# Edits to an antibody Fv against an integron gene cassette protein

Target, an integron gene cassette protein from Pseudomonadota: MPITPDQNQILAFAVYELRLLLAGHLGSNSQGDPSVRTAAHLAYALHNQALAVLEGKSFDPVQAVEAIAGVDKRFGENFLQQLSEAVNRAV

Starting antibody Fv: VH: EVQLVESGGGVVQPGGSLRLSCVASGFTSDDYFTNWVRQAPGKGLEWVAFVQDFADQKYYAESVRGRFTISRDDSKNTVFLQMDSLRPEDTAIYYCAKVYPFFPGPDNEDAGTHWGQGTLVTVSS VL: QSALTQPASVSGSPGQSITISCTGTSSGNIFLFEVSWYRQHPGEAPKAIIFDANKRPSGISNRFSGSKFGNTASLTISGLQAEDEADYYCAAPGAYEGMLFGGGTKVTVL

Backbone model:
Amino acid sequence: MPITPDQNQILAFAVYELRLLLAGHLGSNSQGDPSVRTAAHLAYALHNQALAVLEGKSFDPVQAVEAIAGVDKRFGENFLQQLSEAVNRAV
Amino acid sequence: EVQLVESGGGVVQPGGSLRLSCVASGFTSDDYFTNWVRQAPGKGLEWVAFVQDFADQKYYAESVRGRFTISRDDSKNTVFLQMDSLRPEDTAIYYCAKVYPFFPGPDNEDAGTHWGQGTLVTVSS
Amino acid sequence: QSALTQPASVSGSPGQSITISCTGTSSGNIFLFEVSWYRQHPGEAPKAIIFDANKRPSGISNRFSGSKFGNTASLTISGLQAEDEADYYCAAPGAYEGMLFGGGTKVTVL
Repeated sequence: MPITPDQNQILAFAVYELRLLLAGHLGSNSQGDPSVRTAAHLAYALHNQALAVLEGKSFDPVQAVEAIAGVDKRFGENFLQQLSEAVNRAV
Repeated sequence: EVQLVESGGGVVQPGGSLRLSCVASGFTSDDYFTNWVRQAPGKGLEWVAFVQDFADQKYYAESVRGRFTISRDDSKNTVFLQMDSLRPEDTAIYYCAKVYPFFPGPDNEDAGTHWGQGTLVTVSS
Repeated sequence: QSALTQPASVSGSPGQSITISCTGTSSGNIFLFEVSWYRQHPGEAPKAIIFDANKRPSGISNRFSGSKFGNTASLTISGLQAEDEADYYCAAPGAYEGMLFGGGTKVTVL
């Protein structure tokens, strides 16, 4: 009988698989579409935390935030600010 | 042609320190994981540490946590392994291995894992 | 203890096919999503022969193939040749480990 995964397992699996799918479409040396490359790096930055959830280990939010910060710095993005805004919707 | 060259190995007494270097050339991307992997004489491969080159996230094997430190110098395409408080059981050939996490297109030669030749560390008791 | 289990040795005659298994242990709770295989001839550095379960790096013969099913990955060497005699390692990433290696398999060509 299949086990129904919880919300965190579903989301972690999606991040993990998205990384693999995106990786399949990148060339090395900046040959891929810049937006696809940024998306792949964001998914990859969270890869270890997704594996932790799938392995039944503790999610480490500090490392996750630091990984996202690395993507922001590398690609000139503001994903952390976007995360903060999404979490803090109160006026 | 991509190349990885390790250096900094040698003979040291227990409790000593060594700093290994892994110099990369021919790589045209910084999207790699850089791993240190060691192999004791007559034994199998044992992962030691890695860094995500683009995100500077670092992880260590339990056997070396607190004694070894991985770091990068992006200006020199070099990854380091600082090994402190060395023990006889750290005696091994130390390899660096770069893993490209993205699958290149059909004309790309970056696919898979690239290994250096290794550098020997001997911790004499 | 290795998180991945391989047989200690496998042998075959020239021209035959052999298969090396790599099984995740329940105590390791390892998923084989991205298993890789490495060949090591005596005195040499390891060389990647399979990544992402079934993909070959440039320059690797199509005599090498990889597969996975459930918690077991397999490396198959067809048309066995003398130069295939070497040690073979499987590896997979863990949440906080870059490469968790199996114990290695010595391949002997009879």

The site was a mostly helical surface, with Y16, R19, L20 and A23 in one stretch, R37, H41, Y44 and N48 in another, and Q63, A67 and R74 in a third. Binder residues are prefixed VH or VL and numbered sequentially along each chain, while unprefixed residues belong to the target. All structures and effects came from a prediction model and may not reflect real binding. Each mutant was compared with its parent, the best design up to that point.

## VH Q57→N and VL N29→R

VH Q57, in CDR-H2, packed against A67, while VL N29, in CDR-L1, had no consistent contact with the target. The double mutant was predicted to bind about as well as the parent, which was retained.

The shorter asparagine still touched A67 and added a hydrogen bond to the backbone of A45, and the arginine reached the backbone of L54. Such bonds may only have repaid the cost of displacing water, although the two edits could also have offset each other.

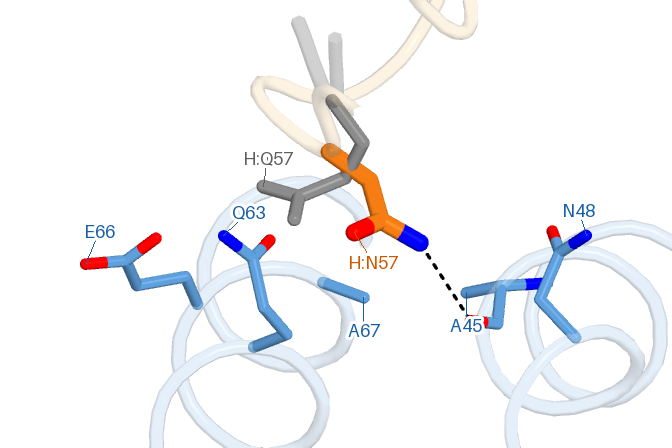
VH Q57→N near A45, N48, Q63, E66 and A67, with the old side chain in gray, the new one in orange and target residues in blue. Here and below, any dashes link polar atoms that lie close in one sampled model; the text goes by what most predictions agree on, which may be fewer bonds.

## VH D31→N

VH D31, in CDR-H1, formed a salt bridge with R37 and a hydrogen bond with H41. The predicted effect of the edit was weaker binding, and it was dropped.

The mutant could not be placed reliably on the target. Asparagine is close to aspartate in size but neutral, which suggested that the charge facing R37 mattered.

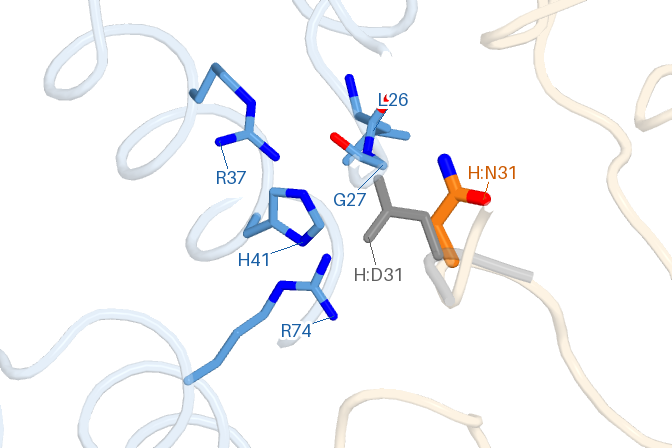
VH D31→N with target residues L26, G27, R37, H41 and R74.

## VH F103→I

VH F103, in CDR-H3, lay against L20 and G24 and made a backbone-to-backbone hydrogen bond with A23. In silico, the edit left affinity essentially unaltered, so the parent stood.

Isoleucine preserved the backbone bond and packed on A23 and G24. The position appeared to need no aromatic ring, provided a hydrophobic side chain covered this patch.

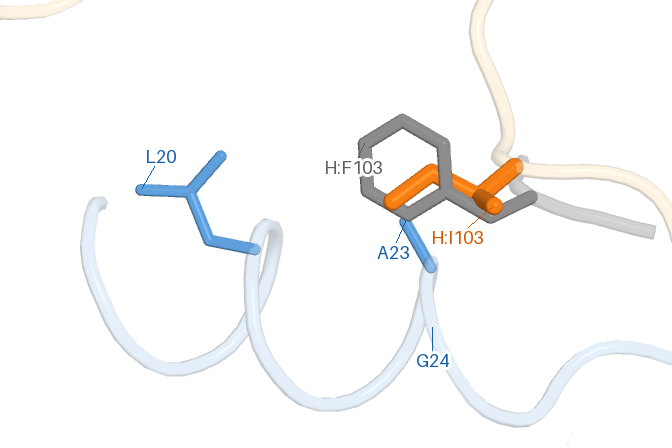
VH F103→I beside L20, A23 and G24.

## VH F50→L

VH F50, in CDR-H2, only grazed N48. Predicted affinity for the leucine mutant stayed about the same, and the edit was not kept.

Leucine had no lasting contact with the target, and the hydrogen bonds from VH T28 to N29 and from VH Q52 to N48 disappeared. Neither these bonds nor the ring's light touch seemed essential.

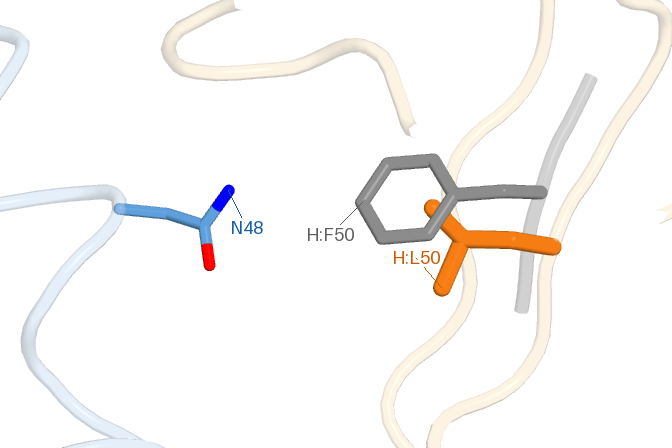
VH F50→L near N48.

## VL A95→G

VL A95, in CDR-L3, hydrogen-bonded through its backbone to N48 and E55 and packed against L51 and A52. Our model suggested that the edit enhanced recognition of the target, and the mutant became the parent.

Glycine kept both backbone bonds but gave up the packing, and VL E97 came close to the like-charged E55. These contacts did not explain the gain. Removing the methyl group may have eased a tight fit against the helix or allowed a more comfortable backbone conformation.

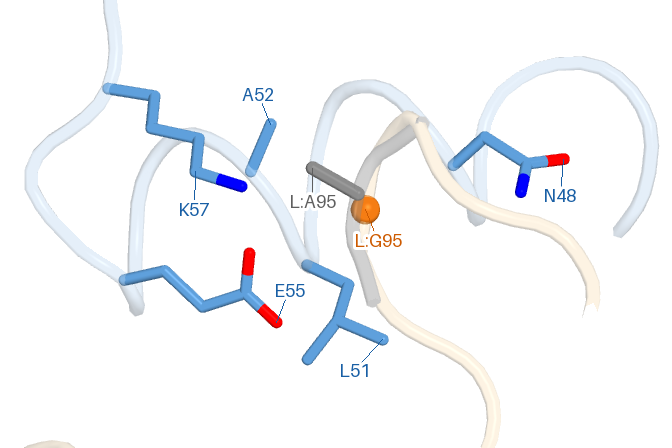
VL A95→G with N48, L51, A52, E55 and K57.

## VL G95→Y

The newly introduced VL G95 met the target through its backbone bonds to N48 and E55. Against the parent, the tyrosine mutant lost heavily on predicted affinity and was discarded.

No dependable binding pose emerged. With the backbone so close to the helix, there was probably no room for a large ring, consistent with the preference for glycine over alanine.

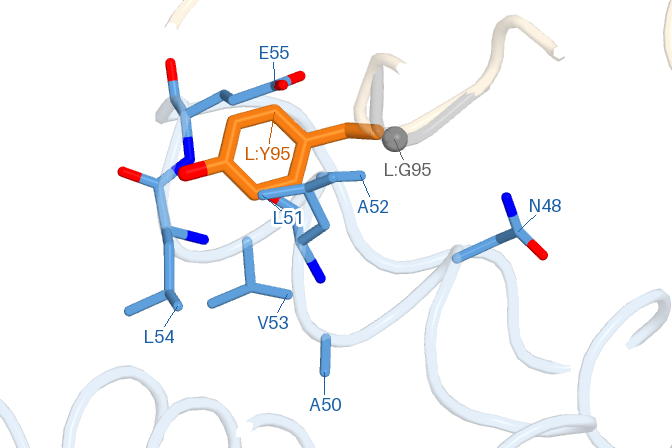
VL G95→Y laid onto the parent's pose, with N48 and the stretch from A50 to E55.

## VH F54→Y and VH F102→W

VH F54, in CDR-H2, packed on H41, Y44, A45 and R74. VH F102, in CDR-H3, sat among A23, L26, A40, H41 and Y44. Compared with the parent, the double mutant was predicted to bind far more weakly, and neither edit was kept.

The model gave no trustworthy arrangement for the complex. Both edits enlarged closely surrounded rings and added polar groups, so crowding or burial of an unpartnered group was plausible. Either edit, or both, could have been responsible.

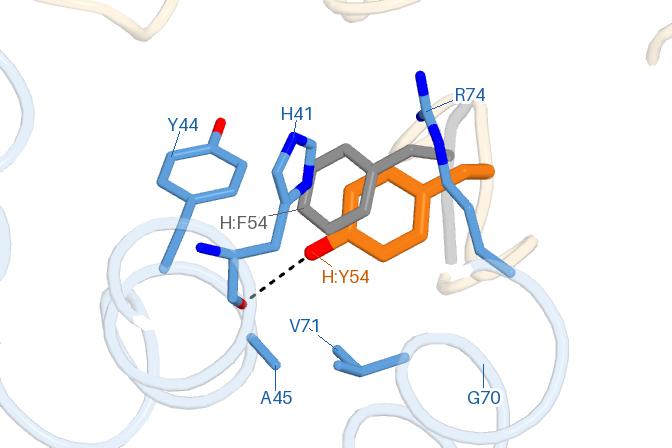
VH F54→Y among H41, Y44, A45, G70, V71 and R74.

## VH P101→I

VH P101, in CDR-H3, rested on Y44. The expected effect of the edit was stronger binding, and it was carried forward.

Isoleucine packed on both H41 and Y44, and its backbone hydrogen-bonded to Y44. Replacing proline frees a backbone NH and, here, supplied a branched hydrophobic side chain, either of which could have helped. Elsewhere, VL E97 lost both its unfavorable approach to E55 and a salt bridge with K57.

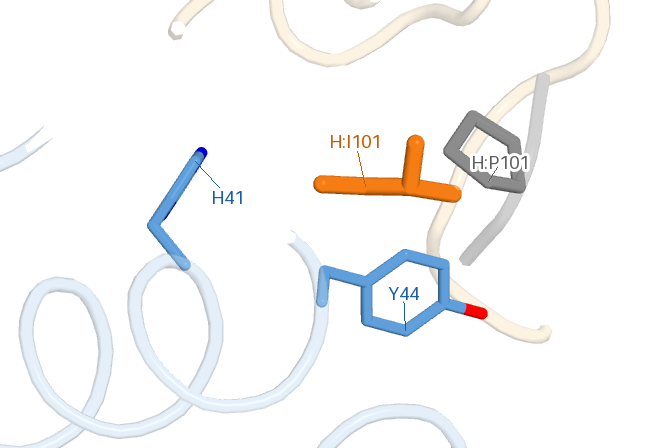
VH P101→I against H41 and Y44.

## VH F33→D

VH F33, in CDR-H1, packed against Y44 and H47. In silico, the edit raised affinity for the target, making this mutant the new parent.

Aspartate remained against Y44 and formed a hydrogen bond with it. VH Q52 also came to pack on Y44, while VH Q57 and VL Y96 gained hydrogen bonds to the backbones of E66 and D60, respectively. A carboxylate is a good acceptor for a tyrosine hydroxyl, and the smaller side chain may have let neighboring residues settle closer.

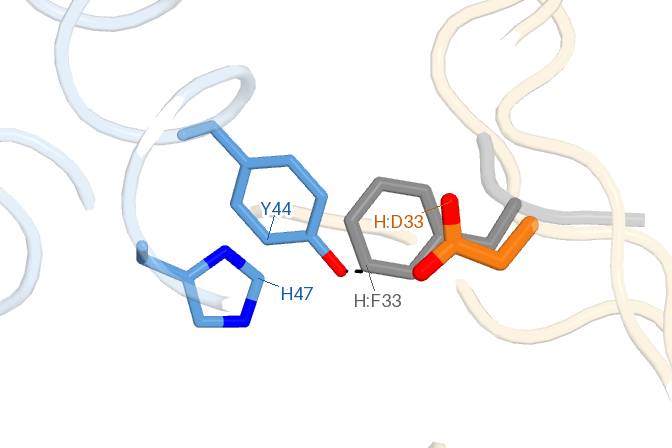
VH F33→D beside Y44 and H47.

## VH F50→Y

VH F50 still made only glancing contact with N48. Predicted affinity for the tyrosine mutant was about level with the parent's, and phenylalanine stayed.

Tyrosine hydrogen-bonded to N48, VH Y59 gained bonds to N48 and Q49, and VL Y96 packed on F59. However, VH Q52 lost its bonds to N48 and the Y44 backbone, and VL G95 lost its bond to N48. The edit apparently exchanged one set of polar partners for another.

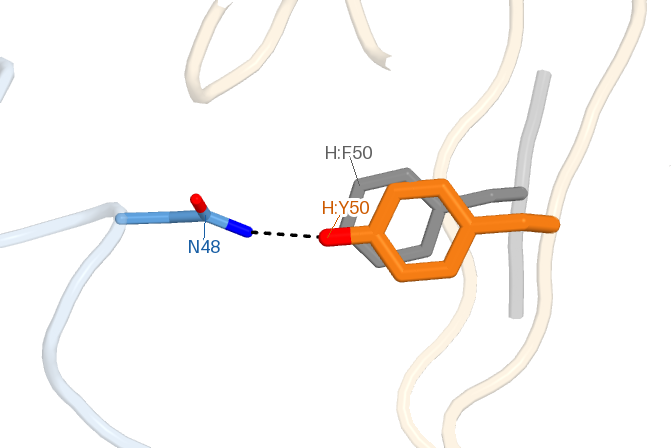
VH F50→Y near N48.

## VH D31→Y

VH D31 had retained its salt bridge with R37 and its hydrogen bond with H41. The model suggested that tyrosine hindered recognition of the target, so the parent was kept.

Tyrosine hydrogen-bonded to N29 and the G27 backbone and packed on N29 and H41, but the salt bridge was gone. Other contacts shifted: VH I101 and VH F102 reached R19, while VH Q52 lost its hydrogen bonds. Two quite different neutral replacements had now fared worse, pointing to the value of a negative charge opposite R37.

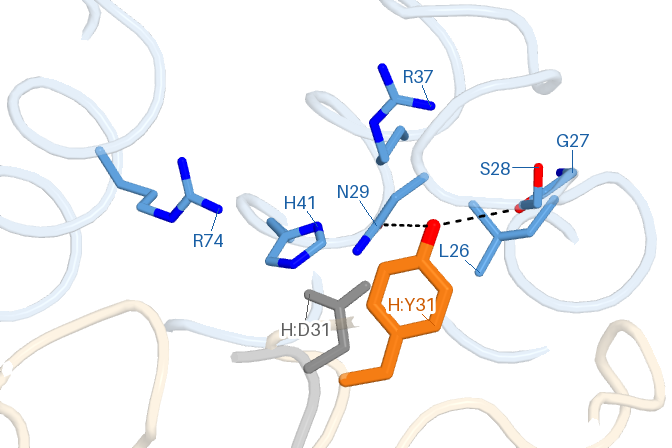
VH D31→Y with L26, G27, S28, N29, R37, H41 and R74.

## VL L32→M

VL L32, in CDR-L1, had no persistent target contact. Against the parent, the methionine mutant roughly tied on predicted affinity and was not adopted.

Methionine reached F13 and its backbone hydrogen-bonded to Y16, while VL E34 stopped packing on L20. The gain and loss may have balanced.

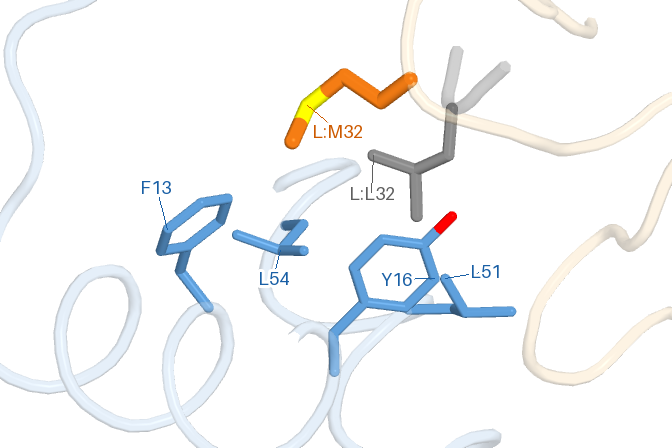
VL L32→M near F13, Y16, L51 and L54.

## VH F50→V

This edit again replaced the CDR-H2 ring that brushed N48. Relative to the parent, the valine mutant was computed to bind more weakly, and it was set aside.

Valine made no stable target contact. VL F33 and VL Y96 gained packing on L51 and F59, respectively, but VH Q52 and VH Q57 lost hydrogen bonds. The bond from VH Q52 to N48 had also vanished in the tolerated leucine and tyrosine mutants, so its loss alone was a poor explanation. Valine, the smallest residue tried here, may have been too short to support the surrounding loops.

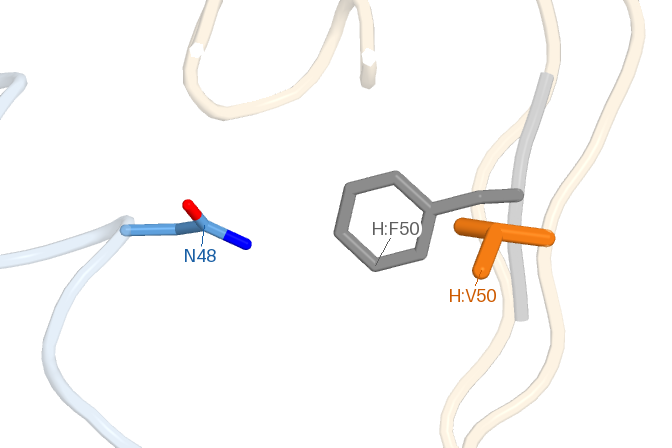
VH F50→V near N48.

## VH F102→I and VL E34→G

VH F102 packed among A23, L26, A40 and H41. VL E34, in CDR-L1, formed a salt bridge with R19, hydrogen-bonded to Y16 and touched L20. The computed effect of the pair was much weaker binding, and both edits were dropped.

Isoleucine reached only A23, and glycine no longer engaged the target. VH Q52 also lost its bond to N48, and VL Y96 its packing on K57. Removing a well-enclosed ring and a charge pair together probably accounted for the decline, but their shares could not be separated.

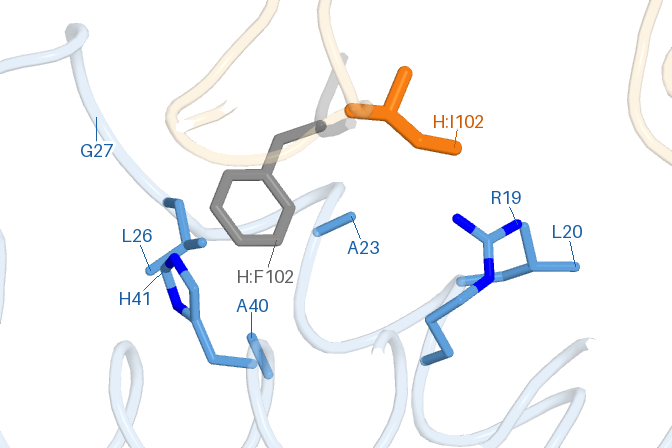
VH F102→I with R19, L20, A23, L26, G27, A40 and H41.

## VH P106→E and VL F33→K

Neither VH P106, in CDR-H3, nor VL F33, in CDR-L1, touched the target consistently in the parent. In silico, the two edits together raised affinity, and both were carried forward.

The glutamate remained clear of the target, and the lysine only skimmed L20. VH N108 gained a hydrogen bond to S28 and VL G95 regained its backbone bond to E55, while VH Q52 lost its bond to the Y44 backbone. The benefit was probably indirect, perhaps through altered loop shape, and could not be assigned to either edit.

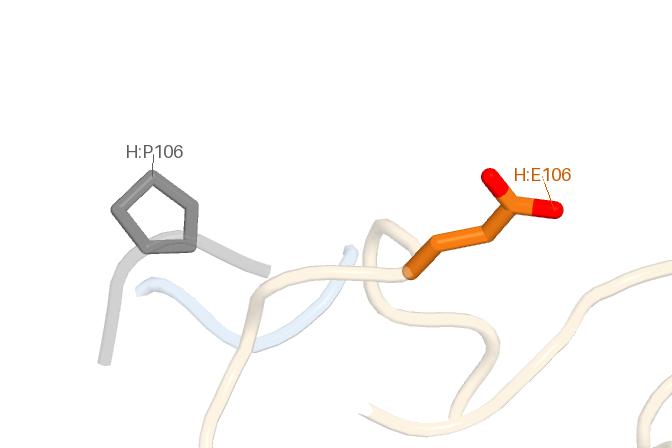
VH P106→E, with the old binder laid onto the new pose and no target residue close enough to be drawn.

## VH Y59→F

VH Y59, in CDR-H2, packed against N48 and Q63. Predicted affinity for the mutant was little changed, and the parent was retained.

Phenylalanine preserved this packing, although VL Y96 lost contact with K57. The hydroxyl thus appeared dispensable in this setting.

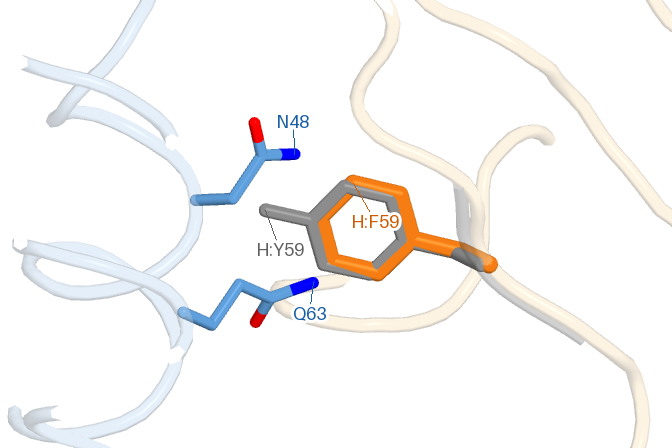
VH Y59→F against N48 and Q63.

## The resulting design

The best design combined VL A95→G, VH P101→I, VH F33→D, VH P106→E and VL F33→K. It was predicted to bind far better than the starting Fv, with a confidently modelled interface.

Final sequence: VH: EVQLVESGGGVVQPGGSLRLSCVASGFTSDDYDTNWVRQAPGKGLEWVAFVQDFADQKYYAESVRGRFTISRDDSKNTVFLQMDSLRPEDTAIYYCAKVYIFFPGEDNEDAGTHWGQGTLVTVSS VL: QSALTQPASVSGSPGQSITISCTGTSSGNIFLKEVSWYRQHPGEAPKAIIFDANKRPSGISNRFSGSKFGNTASLTISGLQAEDEADYYCAAPGGYEGMLFGGGTKVTVL

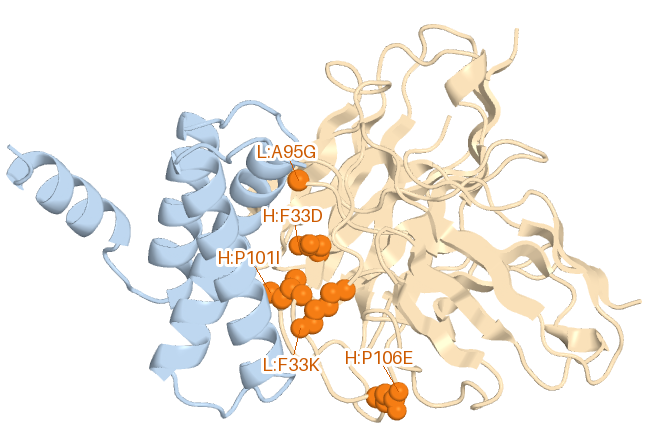
The final complex, with the target in pale blue, the binder in pale orange and side chains that differ from the start as orange spheres.

## What the predictions favored

The modelled interface centered on H41, Y44 and N48. Around Y44, the predictions favored isoleucine at VH 101 and a small hydrogen-bond acceptor, aspartate, at VH 33. They favored a negative charge at VH 31 opposite R37, and glycine at VL 95, where the backbone itself met N48 and E55. Phenylalanines at VH 54 and VH 102 and the VL E34 salt bridge with R19 also appeared worth preserving, although each was changed only alongside another edit.

There was more latitude elsewhere: VH 103 accepted isoleucine, VH 59 phenylalanine, and VH 50 leucine or tyrosine. Glutamate at VH 106 and lysine at VL 33 were favored as a pair, with little direct contact.

The predictions argued against neutralizing VH 31, placing bulk at VL 95, shrinking VH 50 to valine, enlarging VH 54 and VH 102 together, or trimming VH 102 and VL 34 together. Added hydrogen bonds offered little predicted benefit when they displaced existing ones.